# Mutational analysis of a minibinder against a Sel1 repeat protein

The target is a Sel1 repeat family protein from Alphaproteobacteria.

Target sequence: MKFFVIAAHIFFLTAQNAFSQSFDKGFTAYMLGNYFQAIIEWRHKASLGSATAMANLGNMYEVGAGVEQDKVLAHQWYNLAASNGDVVARKNKQNLEKNMTELQISNARILAKKCMVSGYLDCD

Starting binder sequence: MDYSELMNALFANADDFEKRIELFEKFLAENGGEELPGESPDSRPPIDYDDPEDYRERLEELD

This is the structural model for those sequences.
Amino acid sequence: MKFFVIAAHIFFLTAQNAFSQSFDKGFTAYMLGNYFQAIIEWRHKASLGSATAMANLGNMYEVGAGVEQDKVLAHQWYNLAASNGDVVARKNKQNLEKNMTELQISNARILAKKCMVSGYLDCD
Amino acid sequence: MDYSELMNALFANADDFEKRIELFEKFLAENGGEELPGESPDSRPPIDYDDPEDYRERLEELD
């Protein structure tokens, strides 16, 4: 009950700006616990080049929210986000590497290049 | 705090909905109260696949 009131309050606050700027559907879905929808929304924005959406996908794979936890895919998305200018994603990538094998890191770099070369069509 | 930093904090507290709400409310207070999450201030424009130099440069930056 308390969570629905809080979630409705957040939705109301973000909806007040609907006329003047874009509404981030992935963020709202994540906050409400609809992780599968958050991934769908952020994959779409990542395909349009959004570095923050890429970083969020990296986080989703790192923690296993809405997808099976996968450090290799988390690294892929952080690497793509960093290459598109997301400084926080670069730091997240470096921290994640401390808990990855050299083979895992190498695989993640290959997947990131494949994803970028495909225009973000072949990414997971 | 920017959007990417907010998201890191929210993911660090994935199991604590009330903490995530507190973090988001703090973010809104620090950023004018009603701002929607946006792109990182360091975001680059999308890749121009018709520009060989932009494409090659982007590939070489993947680390």
């Amino acid at each position: 009950m308390k969570f629905f009131v809080i979630a409705a309050h957040i939705f109301f606050l973000t909806a007040q700006n609907a006329f003047s700027q874009s509404f981030d559907k992935g963020f709202t879905a994540y906050m409400l616990g609809n992780y599968f929808q958050a991934i769908i929304e952020w994959r779409h924005k990542a395909s349009l080049g959004s570095a923050t959406a890429m970083a969020n996908l990296g986080n989703m794979y790192e923690v296993g929210a809405g997808v099976e936890q996968d450090k290799v895919l988390a690294h892929q998305w952080y690497n793509l986000a960093a290459s598109n200018g997301d400084v926080v994603a670069r730091k997240n990538k470096q921290n994640l590497e401390k808990n990855m094998t050299e083979l895992q890191i190498s695989n993640a770099r290959i997947l990131a290049k494949k994803c970028m070369v495909s225009g973000y069509l072949d990414c997971d | 705090m920017d959007y990417s930093e907010l998201m890191n904090a929210l993911f660090a507290n994935a199991d604590d909905f009330e903490k995530r709400i507190e973090l988001f409310e703090k973010f809104l207070a620090e950023n004018g109260g009603e701002e929607l999450p946006g792109e990182s201030p360091d975001s680059r424009p999308p890749i121009d696949y018709d520009d060989p130099e932009d494409y090659r440069e982007r590939l070489e930056e993947l680390d």

All structures and effects described here are computational predictions, untested by experiment.

## Round 1: R20Q, E39P, E61K

In the starting binder, the first baseline, R20 packs against target Y30 and M31, E39 hydrogen-bonds to target S50, A51 and T52, and E61 grazes target S83. The triple mutant is predicted to bind more weakly. It has no reliable pose, and no single mutation can be blamed.

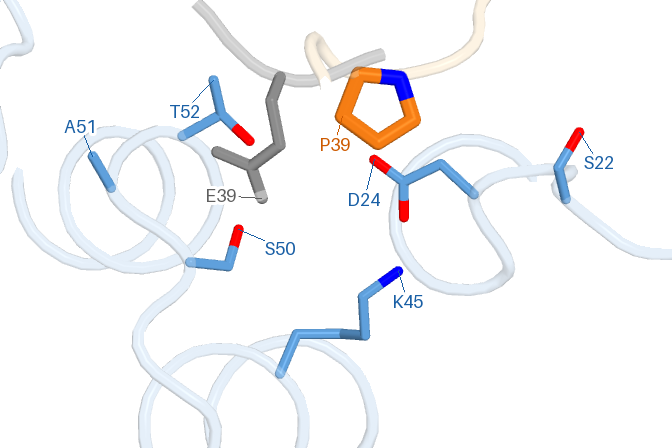
E39P near target S50, A51 and T52, with the old side chain gray, the new one orange and target residues blue. Each close-up shows one of several predicted models, with close polar atoms joined by dashes; some don't hold up in repeat predictions, and the text doesn't count them.

## Round 2: Y3D, S43N

Binder Y3 hydrogen-bonds to target D24 and N56 and lies against F27 and T52, while binder S43 brushes target A51, N84 and G85. Predicted binding is about the same, and the baseline stays. Neither new residue holds a steady contact, but a new hydrogen bond from binder R20 to target Y35 may help compensate.

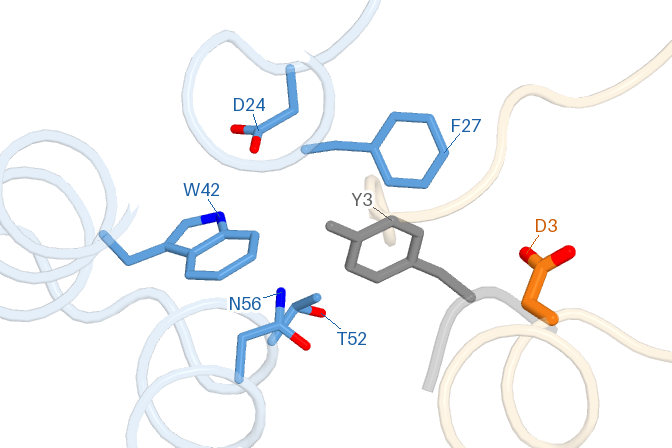
Y3D with target D24, F27, T52 and N56.

## Round 3: R20L

Binder R20, in helix 2, rests on target Y30 and M31. With leucine there, the design is predicted to bind more weakly and is dropped. Its pose is uncertain, but a branched, nonpolar side chain may suit this position poorly.

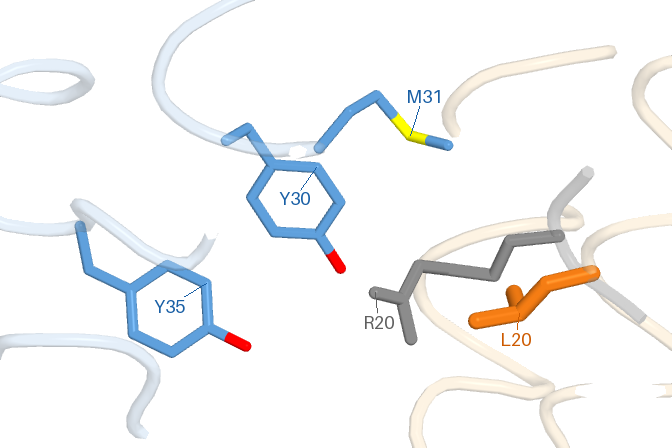
R20L beside target Y30, M31 and Y35.

## Round 4: E35D, R58G, D63A

Binder E35 grazes target Q21, R58 hydrogen-bonds to target N84 and packs against M116, and D63 forms salt bridges with target K93 and R109. The model favors the baseline, predicting weaker binding for the variant. No dependable pose emerges. Alanine cannot form salt bridges and glycine tends to destabilize helices, so either could contribute.

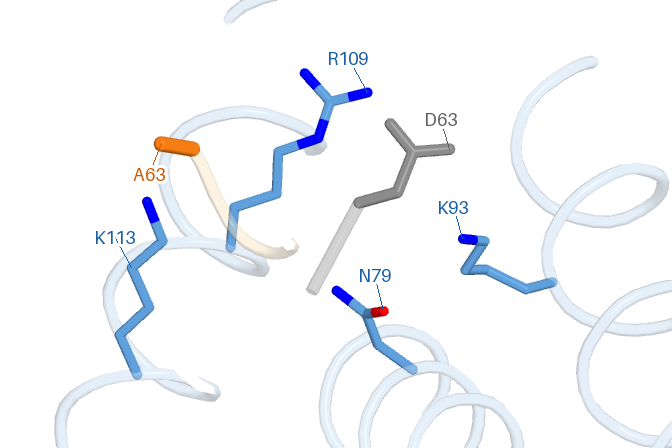
D63A, overlaid on the baseline pose, near target K93 and R109.

## Round 5: E34Y, D42H, Y55V

Binder E34 lightly contacts target Q21, D42 packs against target V87, and Y55 against target V117. Predicted binding hardly changes, so the baseline stands. Y34 reaches target F12 and Q16, while H42 only skims the surface and V55 has no steady partner. Gains and losses may cancel.

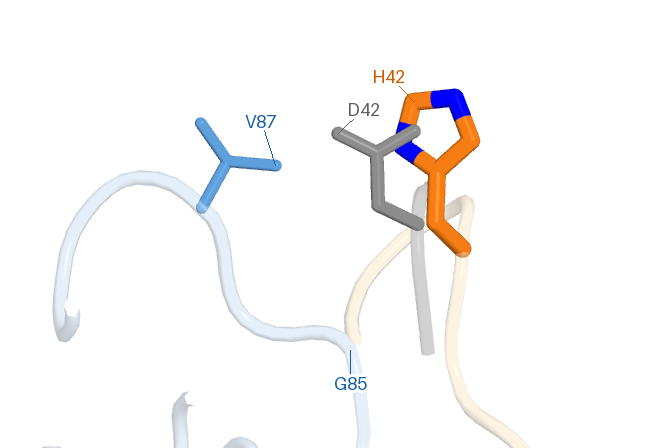
D42H beside target G85 and V87.

## Round 6: R20N

Asparagine replaces binder R20, which lies against target Y30 and M31. The variant is predicted to bind about as tightly as the baseline and is not adopted. N20 only grazes target M31, so the arginine's packing seems dispensable. Given the leucine result, polarity may matter more than reach here.

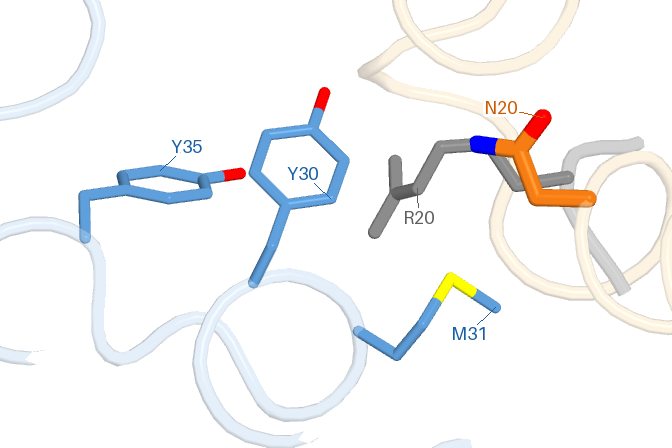
R20N with target Y30, M31 and Y35.

## Round 7: D42N, I47V, Y55L

Binder D42 contacts target V87, I47 contacts target M116 and Y120, and Y55 contacts target V117. This combination is predicted to bind more tightly and becomes the baseline. V47 and L55 both pack against target M116, while N42 brushes target N84, G85 and V87. Aliphatic side chains may fit well around the methionine, although no mutation is isolated.

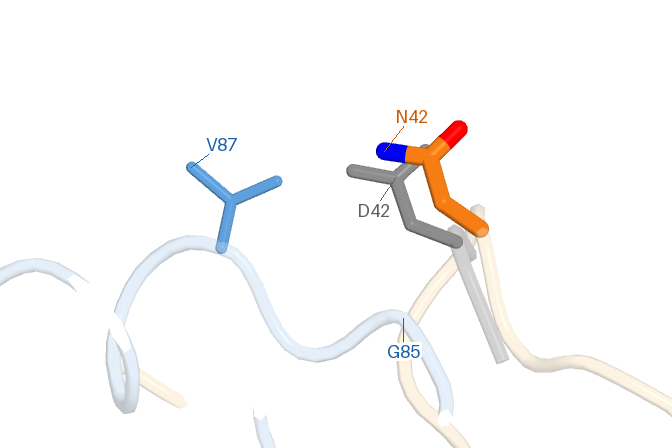
D42N next to target G85 and V87.

## Round 8: F17P, F24L, P37A

In the baseline, binder F17 touches target V5 and M31, F24 touches target F12, F23, F27 and M31, and P37 touches target F23 and F27. Tighter binding is predicted, and all three mutations carry forward. P17 now meets target I6, L24 meets target L13, and the backbone of A37 hydrogen-bonds to target K45. Replacing proline frees the backbone, which may help, but the credit cannot be divided.

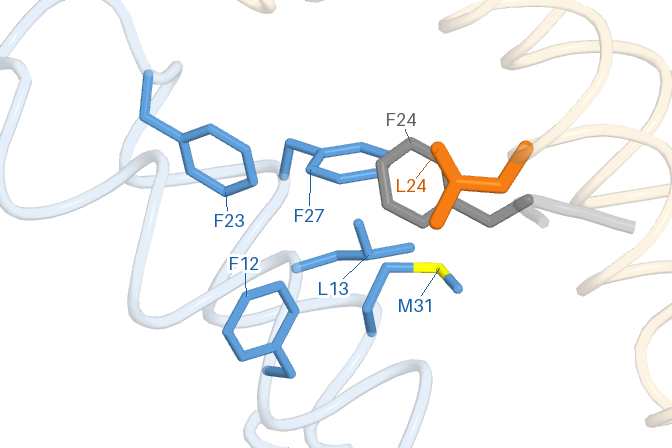
F24L among target F12, L13, F23, F27 and M31.

## Round 9: E18D, N42D, Y49W

Binder E18 packs against target K2, and N42 skims target N84, G85 and V87. Binder Y49 hydrogen-bonds to the backbone of target M116 and rests on G119. The variant is predicted to bind more weakly and is set aside. D18 and D42 make only glancing contacts. W49 packs against target G119 and Y120 without the hydrogen bond, and binder V47 leaves target M116, so a poorer fit there is a plausible cause.

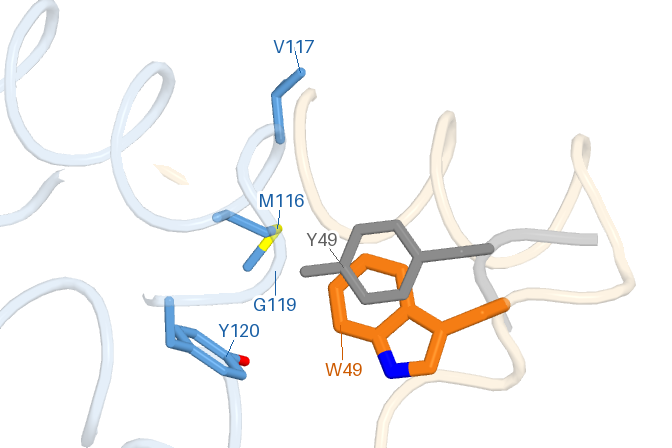
Y49W near target M116, G119 and Y120.

## Round 10: G33I

Binder G33, in helix 3, makes only passing contact with target N17. The isoleucine variant is predicted to bind more tightly and becomes the baseline. I33 has no steady partner in this structure, and binder R20 loses target Y30, so the contacts do not explain the gain. Replacing glycine may stabilize the helix.

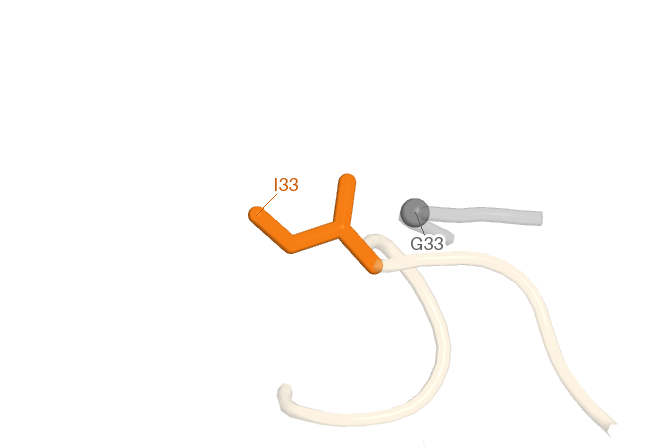
G33I, with no target residue close enough to be drawn.

## Round 11: F11Y

Binder F11, in helix 1, nestles among target Y30, W42, N59 and M60. Adding a hydroxyl weakens predicted binding, and phenylalanine stays. Y11 lies instead against target Y35, V63 and A65, hydrogen-bonding to the backbone of G64. The original pocket probably cannot accommodate the extra polar group.

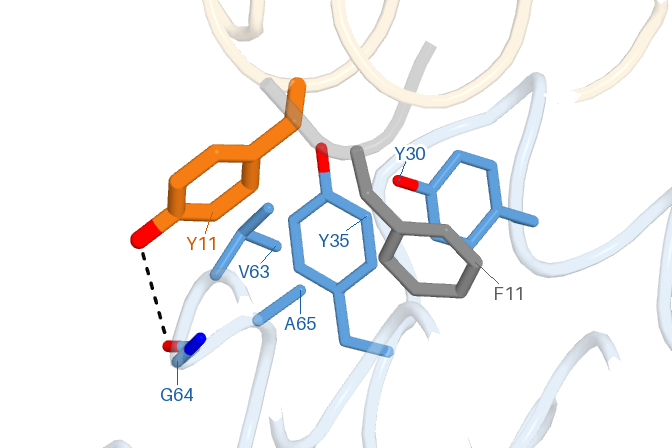
F11Y, with the old binder overlaid on the new pose, near target Y35, V63, G64 and A65.

## Round 12: I21R

Binder I21, in helix 2, has no consistent target contact. Arginine leaves predicted binding essentially unchanged and is not kept. R21 finds no lasting partner either, suggesting that this position contributes little.

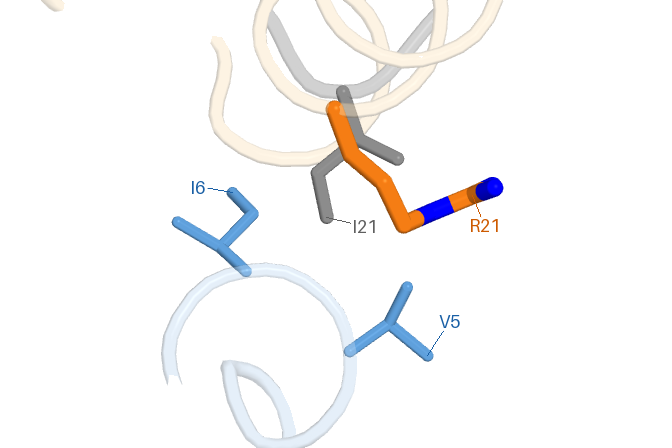
I21R with target V5 and I6.

## Round 13: F11R, R20K, Y49F

Binder F11 fills the pocket at target Y30, W42, N59 and M60, R20 touches target M31, and Y49 hydrogen-bonds to the backbone of target M116. The variant is predicted to bind far more weakly and is discarded. It cannot be placed with confidence. A charge in the largely nonpolar pocket is a likely cost, though the loss of the Y49 hydroxyl may also count.

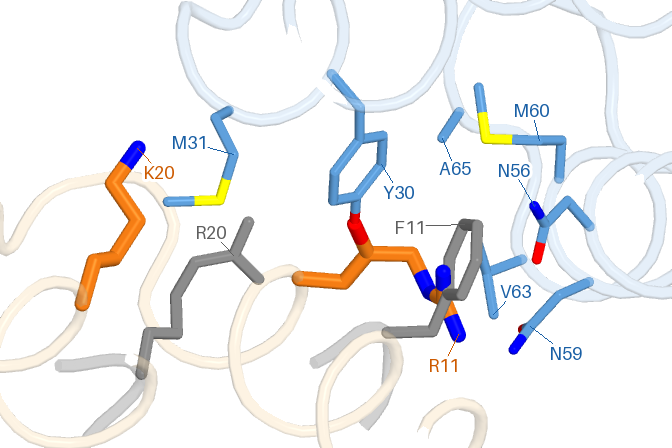
F11R and R20K near target Y30, M31, N59 and M60.

## Round 14: Y3N, L55M

Binder Y3 hydrogen-bonds to target D24 and packs against F27 and T52, while binder L55 rests on target M116. Together, the mutations are predicted to weaken binding, so the baseline holds. N3 keeps only target T52, M55 adds target V117, and binder F11 loses target W42. Helix 1 may sit less well, but Y3D was tolerated in round 2, so loss of the tyrosine is an uncertain explanation.

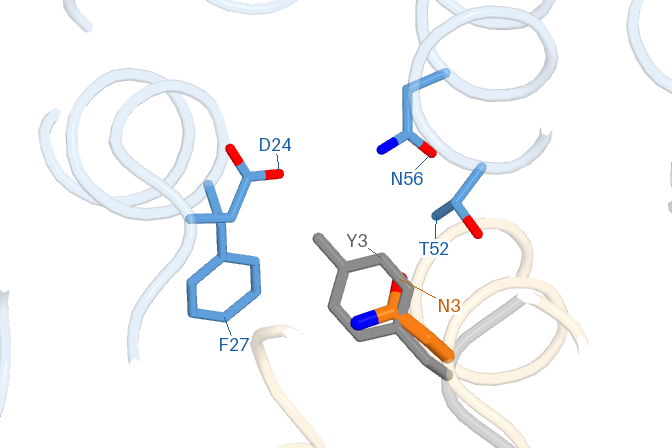
Y3N with target D24, F27, T52 and N56.

## Round 15: S4Q

Binder S4 hydrogen-bonds to target D86 and touches V88. With glutamine, the design is predicted to bind more weakly, and serine is retained. Q4 lies against both residues but loses the hydrogen bond, probably because it is too long to position its polar end.

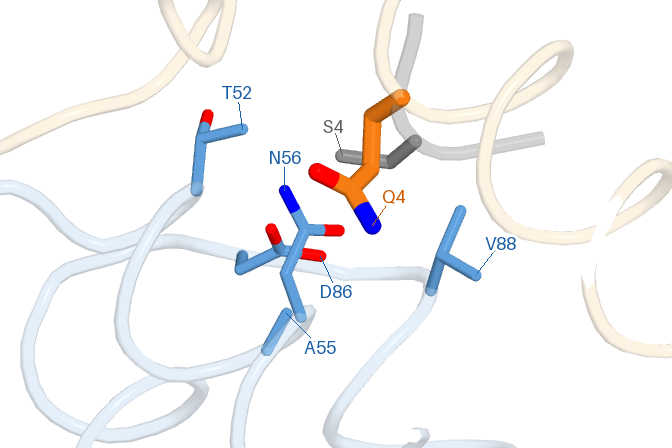
S4Q beside target D86 and V88.

## Round 16: F11L, L62Y

Binder F11 sits against target Y30, W42, N59 and M60, and L62 lies among target N79, L80, A112, K113 and M116. Predicted binding is much weaker, and the baseline remains. The pose is unreliable. Leucine may underfill the first pocket and tyrosine may crowd the second, but these effects are not separated.

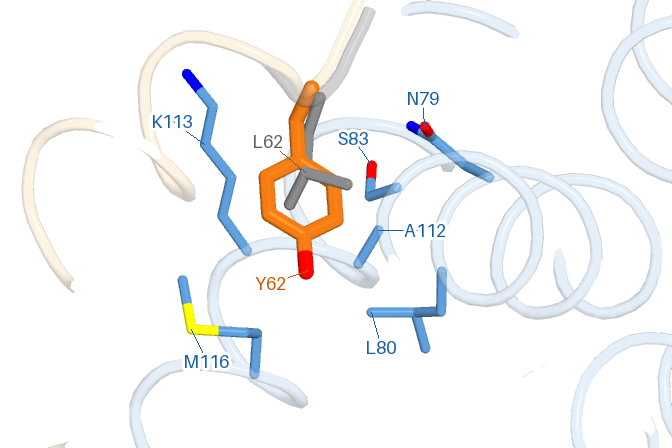
L62Y among target N79, L80, A112, K113 and M116.

## Round 17: A12K, L28V

Neither binder A12, in helix 1, nor L28, in helix 2, contacts the target steadily. The double mutant is predicted to bind more tightly and takes over as the baseline. K12 grazes target N92, and V28 has no steady partner. The benefit may be indirect, since binder R20 regains a hydrogen bond to target Y30 and binder L24 now packs against target F27.

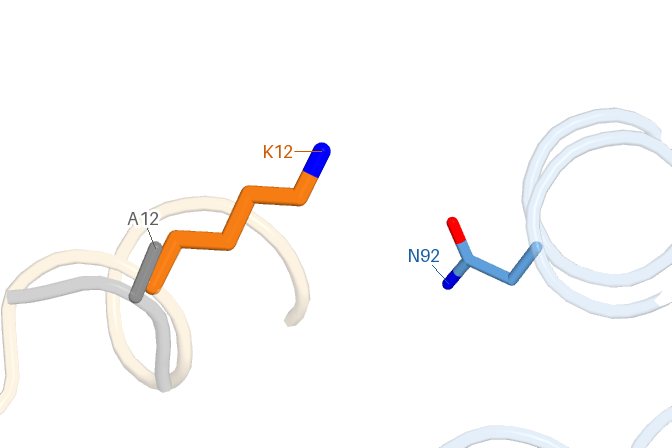
A12K near target N92.

## Round 18: F11W

Binder F11 now contacts target Y30, W42, N56, N59 and M60. Tryptophan gives weaker predicted binding and is not adopted. W11 hydrogen-bonds to target N56 and extends to V63 and A65, while binder I33 loses a contact with target F19. The larger ring may push the binder out of its preferred position despite touching more of the target.

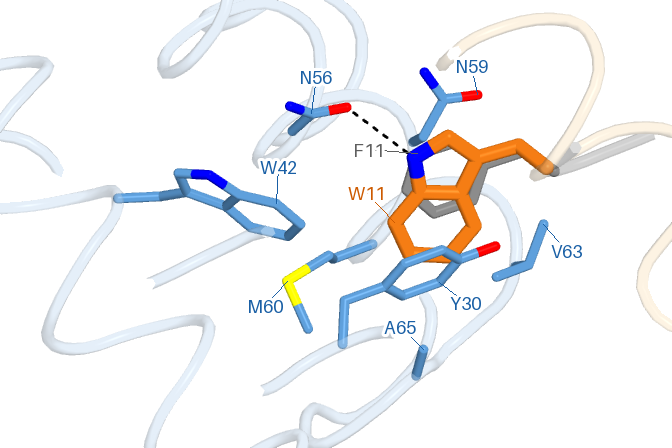
F11W among target Y30, W42, N56, N59, M60, V63 and A65.

## Final design and target preferences

The best design comes from round 17 and carries A12K, F17P, F24L, L28V, G33I, P37A, D42N, I47V and Y55L. It is predicted to bind far more tightly than the starting binder, with a confidently modelled interface.

Final binder sequence: MDYSELMNALFKNADDPEKRIELLEKFVAENGIEELAGESPNSRPPVDYDDPEDLRERLEELD

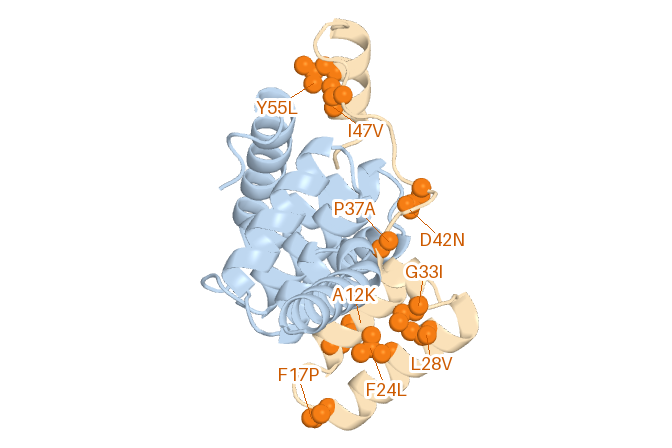
The final complex, with the target pale blue, the binder pale orange and side chains that differ from the start as orange spheres.

The predictions most clearly favor phenylalanine at binder position 11, against target Y30, W42 and M60, and a small hydrogen-bonding serine at position 4, facing target D86. Nearby, binder M7, L24, I33 and L36 cover the aromatic surface of target F19, F23 and F27. Position 20 accepts arginine or asparagine.

Around target M116, the favored designs have aliphatic side chains at binder positions 47, 55, 59 and 62 and a hydrogen-bonding tyrosine at 49. Binder D63 supplies an acid for target K93. Support for these choices is less direct, coming from combined mutations or modelled contacts alone.

The predictions argue against tyrosine or tryptophan at binder position 11, glutamine at 4, leucine at 20 and glycine at 33. Less certainly, they disfavor arginine or leucine at 11, a bulky ring at 62, and removal of the polar groups at 49, 58 and 63.